# Mutating a nanobody against a DUF1273 protein

The target was a DUF1273 domain-containing protein from Oscillospiraceae, and the binder was a 122-residue nanobody. All structures and outcomes here were computed predictions, and no binding was measured.

Target sequence: MRHKTCCFTGHRSLDGADLEFLGEAVFDEVSLLYRFGFDTFLAGGALGFDTLAAREILRMKLLPDFSGLKLVLVLPYLGQESRWDPADRAMYDYIKRRADEVIYTGDVYAEGLLLRRDRYMVDHSAHCIAYLEQGRSRGGTLYTVRYARKNGVSVTNLWNGKD

Starting design: EVQLLESGGGEVQPGGSLRLSCAASGFTLSSYAMSWYRQAPGKQREWVSTIFRSGLTRYAESVKGRFTISRDNAKNTLYLQMSSLRAEDTAVYYCAKLNPYRRSREEGVDSWGQGTLVTVKP

The predicted pose of the binder on its target:
Amino acid sequence: MRHKTCCFTGHRSLDGADLEFLGEAVFDEVSLLYRFGFDTFLAGGALGFDTLAAREILRMKLLPDFSGLKLVLVLPYLGQESRWDPADRAMYDYIKRRADEVIYTGDVYAEGLLLRRDRYMVDHSAHCIAYLEQGRSRGGTLYTVRYARKNGVSVTNLWNGKD
Amino acid sequence: EVQLLESGGGEVQPGGSLRLSCAASGFTLSSYAMSWYRQAPGKQREWVSTIFRSGLTRYAESVKGRFTISRDNAKNTLYLQMSSLRAEDTAVYYCAKLNPYRRSREEGVDSWGQGTLVTVKP
């Protein structure tokens, strides 16, 4: 059900981020949403924030109070990870094996499939948890956050930068 | 110190309306998820509604379509507009500040108000 579903969007690079703080922020936000009826979380399978958030959902599912959480991977095409270094591919495969569902919104690479995947996630969600650097003037994460807001999907941005 | 002061309770006939207020001090209300809870005599305290920092709102099924949570950030005040009131809505209503921090917290509620009584007469 859309009203129980939240999607993640965020930067592929977490350079300069306090990763412990960000993981805790994801935990806290997911916990609040779960307490109030959200049980399904969509992640795009990209490096960076997508991976961090997906891992946090998997960790939370091991806790008794959060065993009802579901992780759905929404992937843009087959083999997006084929050129990633081995550790990143291993993490991607680990997350895929443990997700409750894996959805492909495309089959082979084509321009625009990443944004199509992002729109699919927002279209199936009532809320979006974002990691979007303030002042950012372009990029897929900014696009997705703007798309969410334009389409009545509320957004919590976990960025707490100094800028 | 954090304080939450509820007001606006009272007696009302079935089908009537009331607006509850929760004046917050000691913190910025819009920086936290805020909730209303209620407790009828002899029953457990139950969740009514939440407004998140983002403006997202959620409602218990029993009040959906009849109650509206909102906030006025300039007045640092949370509201609950109640309409189409029923006998089962009779309860003490509590304002709650939710904790955005780590799971080291025991309940996930940082602070409770003292409550305001709503009585829906037969």

Residues were numbered sequentially along each chain, not by an antibody scheme.

The starting design sat against a target helix. Binder W47, T50, F52 and L98 gathered around target F36. Binder F52 also reached target L32 and L33, and binder A33 met target L32. In CDR2, L56 and R58 lay against the target's loop residue F38. In CDR3, R102 formed a salt bridge with target E24 and a backbone hydrogen bond to target D28, R103 rested on target F27, and G108 made a backbone hydrogen bond to target R35.

## 1. R58L+E107D

Binder R58 touched target F38 and hydrogen-bonded to the backbone of target H3, while E107 in CDR3 only grazed target R35. The predicted call on R58L+E107D was enhanced binding, and this candidate became the working design.

L58 lost the hydrogen bond but lay against both target F36 and F38. D107 stayed peripheral, and binder P100 gained contact with target D28. Leucine probably suited the aromatic patch better than charged arginine, although the two mutations were not separated.

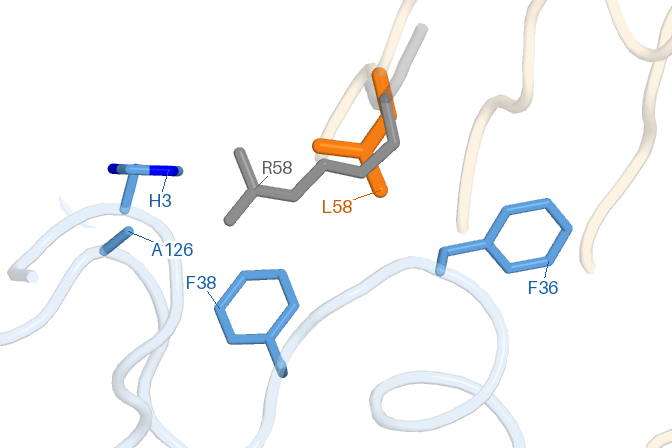
R58L, with the old side chain in gray, the new one in orange, and target H3, F36, F38 and A126 in blue. Each close-up shows one of several predicted models, with close polar atoms joined by dashes; the discussion ignores those that don't recur across predictions.

## 2. S54W+D107L

Binder S54 in CDR2 rested on the target's strand residue T156, and D107 brushed target R35. The model said S54W+D107L greatly weakened the interface, so the pair was dropped.

No reliable pose emerged. Tryptophan may have been too bulky beside the strand, but the leucine could also have contributed.

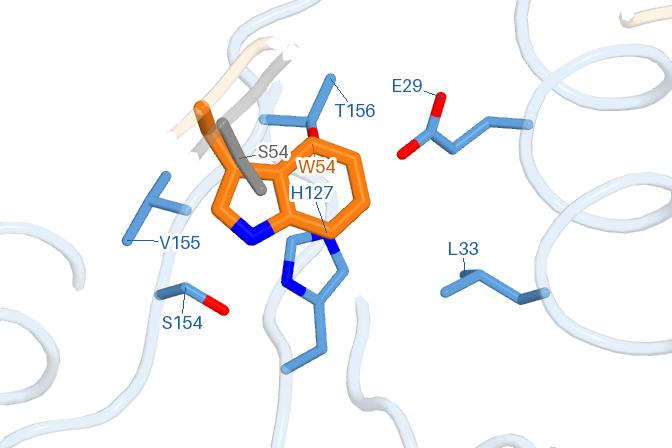
S54W laid onto the earlier design's pose, near target E29, L33, H127 and T156.

## 3. D107S

Binder D107, with its marginal contact to target R35, was changed alone. Relative to the working design, D107S seemed to leave predicted complex formation about the same, and it was not carried forward.

S107 also only skimmed R35, suggesting that the negative charge contributed little here.

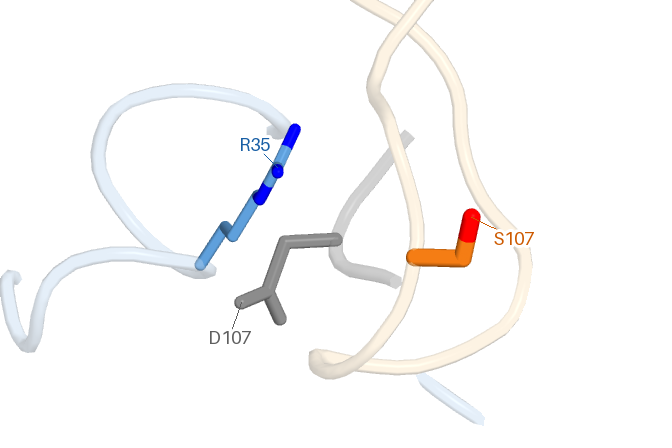
D107S beside target R35.

## 4. F52W+L58V

Binder F52 in CDR2 lay across target L32, L33 and F36, and L58 covered target F36 and F38. Introducing F52W+L58V sharply lowered predicted affinity, and the working design stood.

The candidate could not be placed with confidence. The larger indole may have fitted poorly against the helix, though its effect could not be told apart from the valine's.

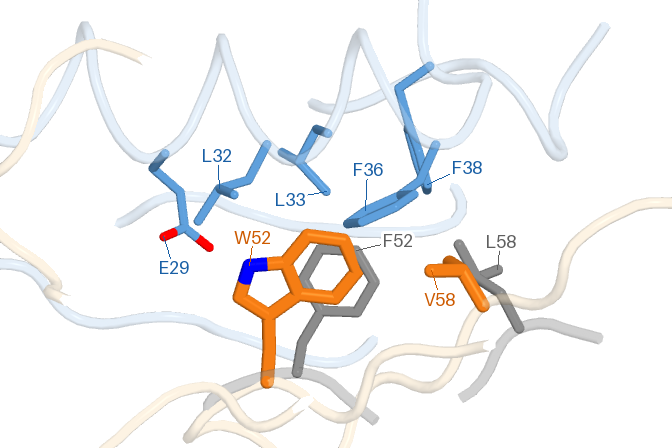
F52W+L58V with target E29, L32, L33, F36 and F38.

## 5. L98I+D107N

In CDR3, L98 touched target F36 and D107 sat at the fringe of target R35. The prediction suggested that L98I+D107N left the binder about equally potent at binding, and neither mutation was kept.

I98 still met F36, and N107 made a backbone hydrogen bond to R35, while binder P100 lost target D28. These changes may have been minor or may have offset each other.

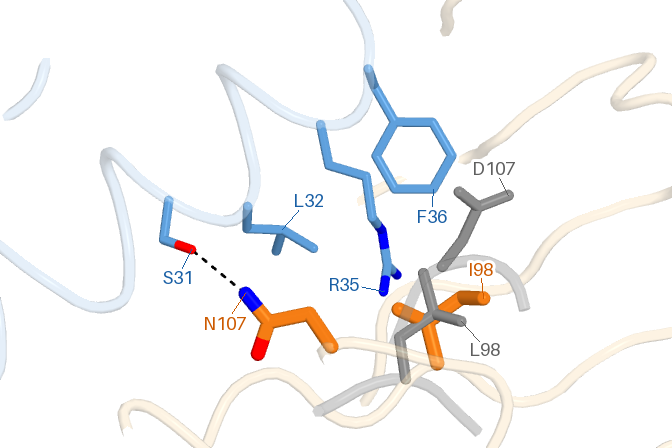
L98I+D107N with target S31, L32, R35 and F36.

## 6. F52Y

This mutation added a hydroxyl to the binder ring that contacted target L32, L33 and F36. The predicted call on F52Y was greatly reduced binding, so F52 stayed.

There was no dependable pose, but the loss belonged to this mutation alone. The hydrophobic site probably lacked either room or a hydrogen-bond partner for the hydroxyl.

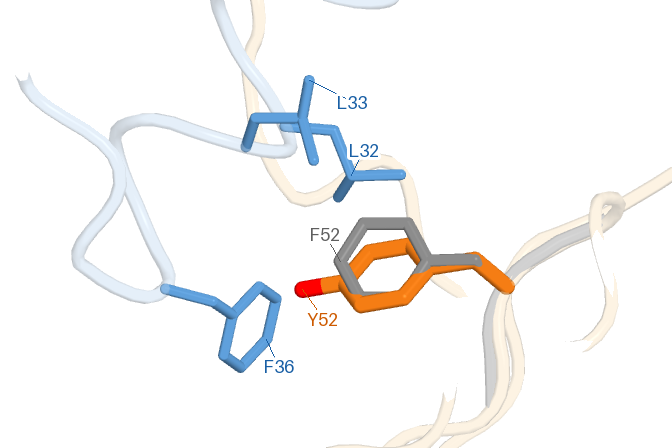
F52Y laid onto the earlier design's pose, with target L32, L33 and F36.

## 7. L56F+Y101F

Binder L56 lay against target F38 and H127. Y101 in CDR3 touched target F27 and D28 and hydrogen-bonded to the latter. According to the model, L56F+Y101F weakened the interface, and the candidate was set aside.

Its placement was uncertain. Extra bulk at 56 or the missing hydroxyl at 101 could have been responsible.

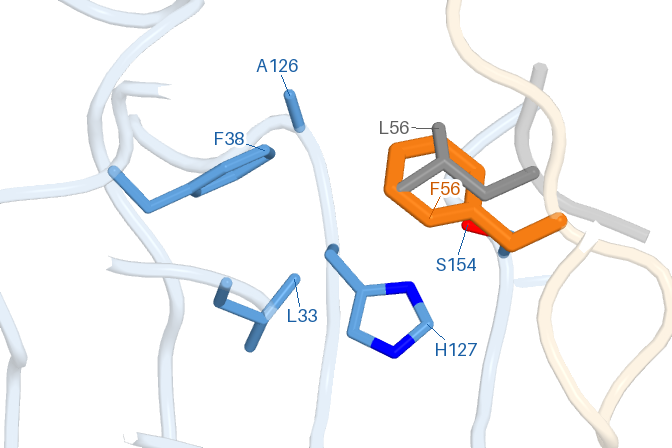
L56F among target L33, F38, A126, H127 and S154.

## 8. N99G

Binder N99 in CDR3 had no consistent contact with the target. N99G seemed to strongly favor predicted complex formation, and it joined the working design.

G99 made no lasting contact either, but its neighbors changed partners. Binder Y101 gained packing and a hydrogen bond with the target's loop residue D65, and binder P100 left target D28. Glycine allows backbone angles that other residues disfavor, so it may have let CDR3 seat the tyrosine better.

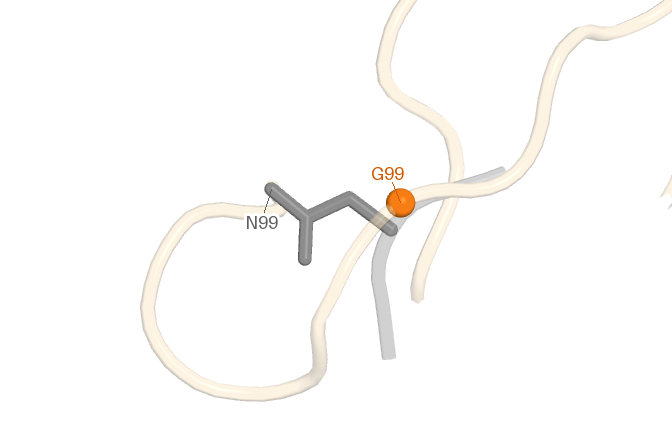
N99G, with no target residue near enough to be drawn.

## 9. R53K+Y101L

Binder R53 in CDR2 formed a salt bridge with target E29. Y101 now nestled among target F27, S31, D65 and F66, hydrogen-bonding to D65. Introducing R53K+Y101L lowered expected affinity substantially, and both were discarded.

K53 lost the salt bridge despite keeping the charge, L101 retained only target S31 and F66, and binder A33 came away from target L32. Both arginine's reach and tyrosine's hydroxyl-bearing ring plausibly mattered.

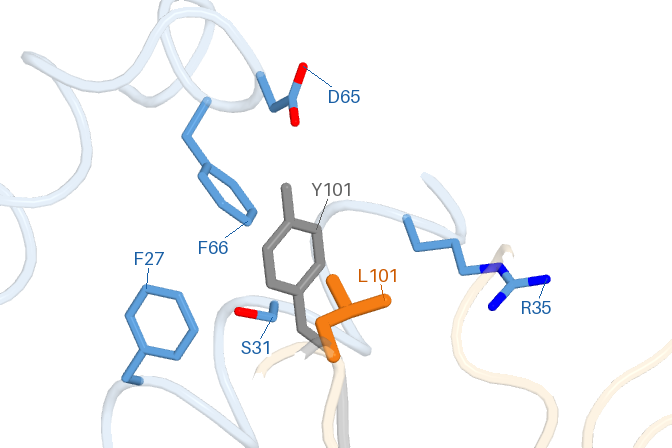
Y101L with target F27, S31, R35, D65 and F66.

## 10. S54T+Y101H

Binder S54 touched target T156, while Y101 linked target F27 and S31 on the helix with D65 and F66 in the loop. As modelled, S54T+Y101H appeared to render the binder far less potent at binding, and it was not adopted.

No trustworthy pose was found. Histidine may have been too short to span the tyrosine's site, or threonine's methyl may have crowded the strand.

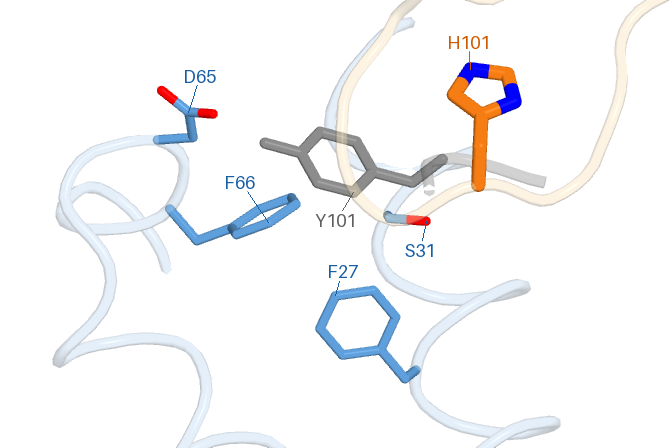
Y101H laid onto the earlier design's pose, with target F27, S31, D65 and F66.

## 11. F52Y+S54M

Binder F52 sat on target L32, L33 and F36, and S54 on target T156. For F52Y+S54M, the predicted call was much weaker binding, leaving the working design unchanged.

The contacts could not be assigned reliably. F52Y had been damaging alone and could have accounted for this loss, so little was learned about methionine.

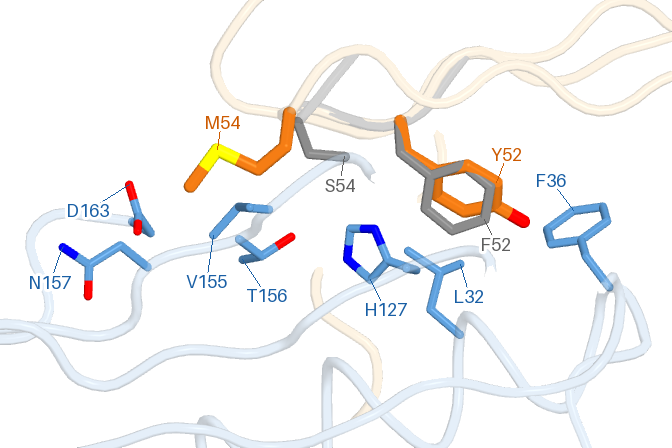
F52Y+S54M laid onto the earlier design's pose, near target L32, F36, H127 and T156.

## 12. L58R+D107E

This candidate restored two starting residues. Binder L58 contacted target F36 and F38, and D107 by now made a backbone hydrogen bond to target R35. The model said L58R+D107E severely weakened the interface, and the reversal was rejected.

It gave no convincing pose, even with G99 present. Because position 107 had tolerated serine and asparagine, arginine beside the aromatic patch was the likelier cause, though this was not isolated.

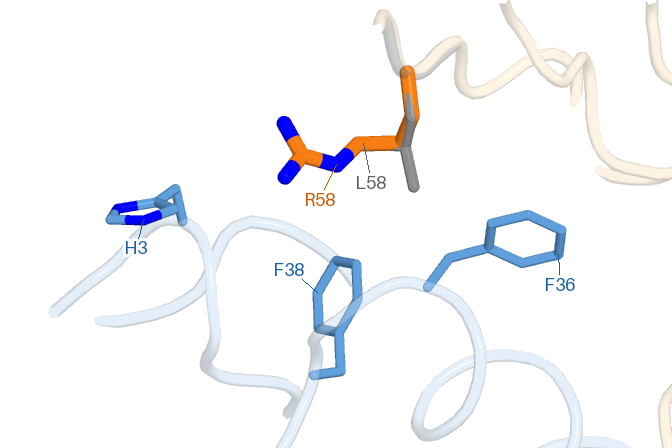
L58R laid onto the earlier design's pose, with target H3, F36 and F38.

## 13. F52V+E106W

Binder F52 covered target L32, L33 and F36, whereas E106 in CDR3 had no regular target partner. Relative to the working design, F52V+E106W seemed to strongly disfavor predicted complex formation, and it was dropped.

The binding position was unresolved. Valine was probably too small to replace the ring's packing, although tryptophan might also have disturbed CDR3.

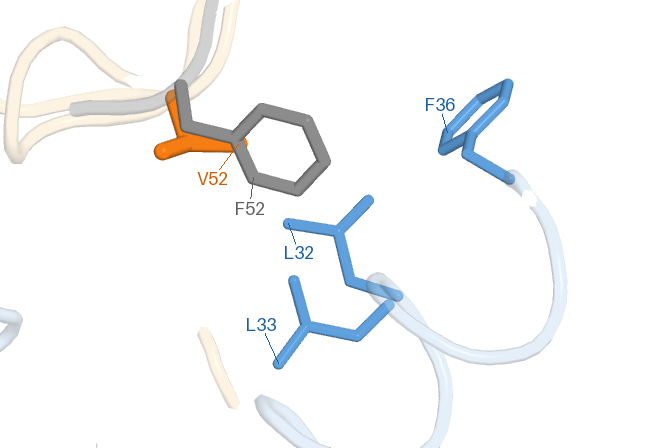
F52V facing target L32, L33 and F36.

## 14. L58V+L98N

Binder L58 and L98 both touched target F36, and L58 also met target F38. Introducing L58V+L98N raised predicted affinity, and the candidate became the working design.

V58 only grazed F36 and F38, while N98 stayed against F36. The contacts did not explain the gain, and neither mutation could be credited alone. Valine's acceptance here did point toward F52W as the problem in candidate 4.

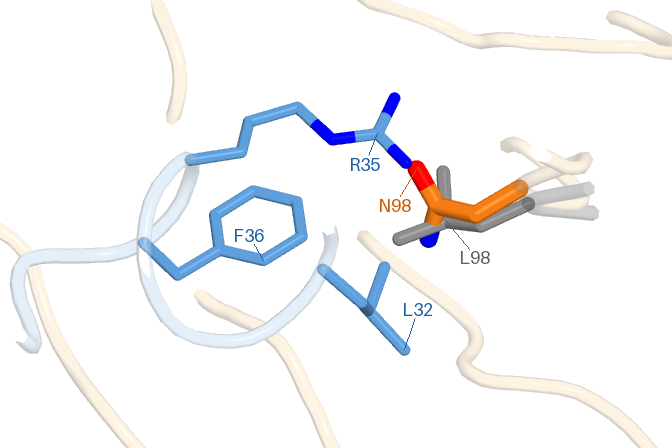
L98N with target L32, R35 and F36.

## 15. T50K+L56F

In CDR2, T50 bordered target F36, and L56 touched target F38 and H127. The computation suggested that T50K+L56F made the binder far less potent at binding, and neither mutation was kept.

No pose could be trusted. A long, charged lysine may have fitted badly beside F36, and L56F had already appeared in a weaker candidate.

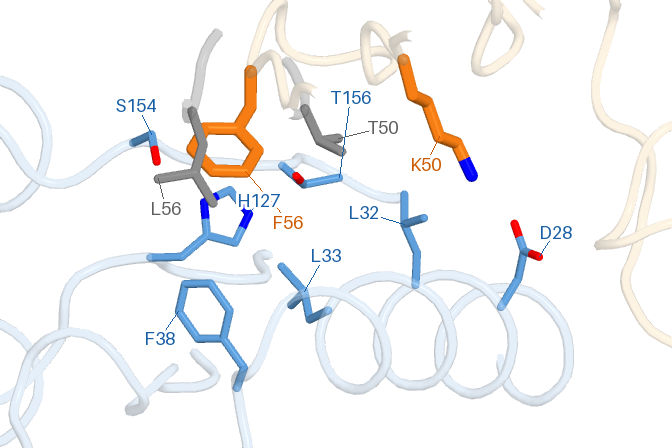
T50K+L56F near target L32, L33, F38 and H127.

## The final design

Candidate 14 was the best overall, carrying R58V+L98N+N99G+E107D relative to the start. It was predicted to bind far better than the starting design, with a confidently modelled interface.

Final sequence: EVQLLESGGGEVQPGGSLRLSCAASGFTLSSYAMSWYRQAPGKQREWVSTIFRSGLTVYAESVKGRFTISRDNAKNTLYLQMSSLRAEDTAVYYCAKNGPYRRSREDGVDSWGQGTLVTVKP

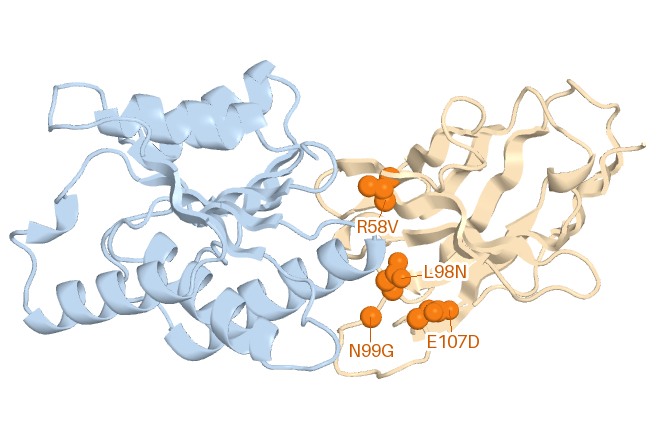
The whole final complex, with the target in pale blue, the binder in pale orange and the side chains that differ from the start as orange spheres.

## What this target wants from a binder

The predictions favored a largely hydrophobic grip on the target helix, with binder W47, T50, F52 and residue 98 around target F36, and binder A33 against target L32. Position 52 did best as phenylalanine. Tyrosine alone was costly, and tryptophan and valine each appeared in much weaker pairs. Position 98 was more tolerant, accepting leucine, isoleucine or asparagine. Beside target F38, the preference was for aliphatic side chains, leucine at 56 and leucine or valine at 58.

Polar contacts surrounded this core. Binder R53 paired with target E29, and binder G99, D107 and G108 made backbone hydrogen bonds to target R35 in the final model. Glycine at 99 gave the only gain traced to a single mutation, perhaps by helping binder Y101 lie against target F27 and F66 and hydrogen-bond to target D65.

The predictions argued most directly against replacing binder F52. On the less certain evidence of paired mutations, they also disfavored positive charge at 50 or 58, added bulk at 54 or 56, and replacement of R53 or Y101.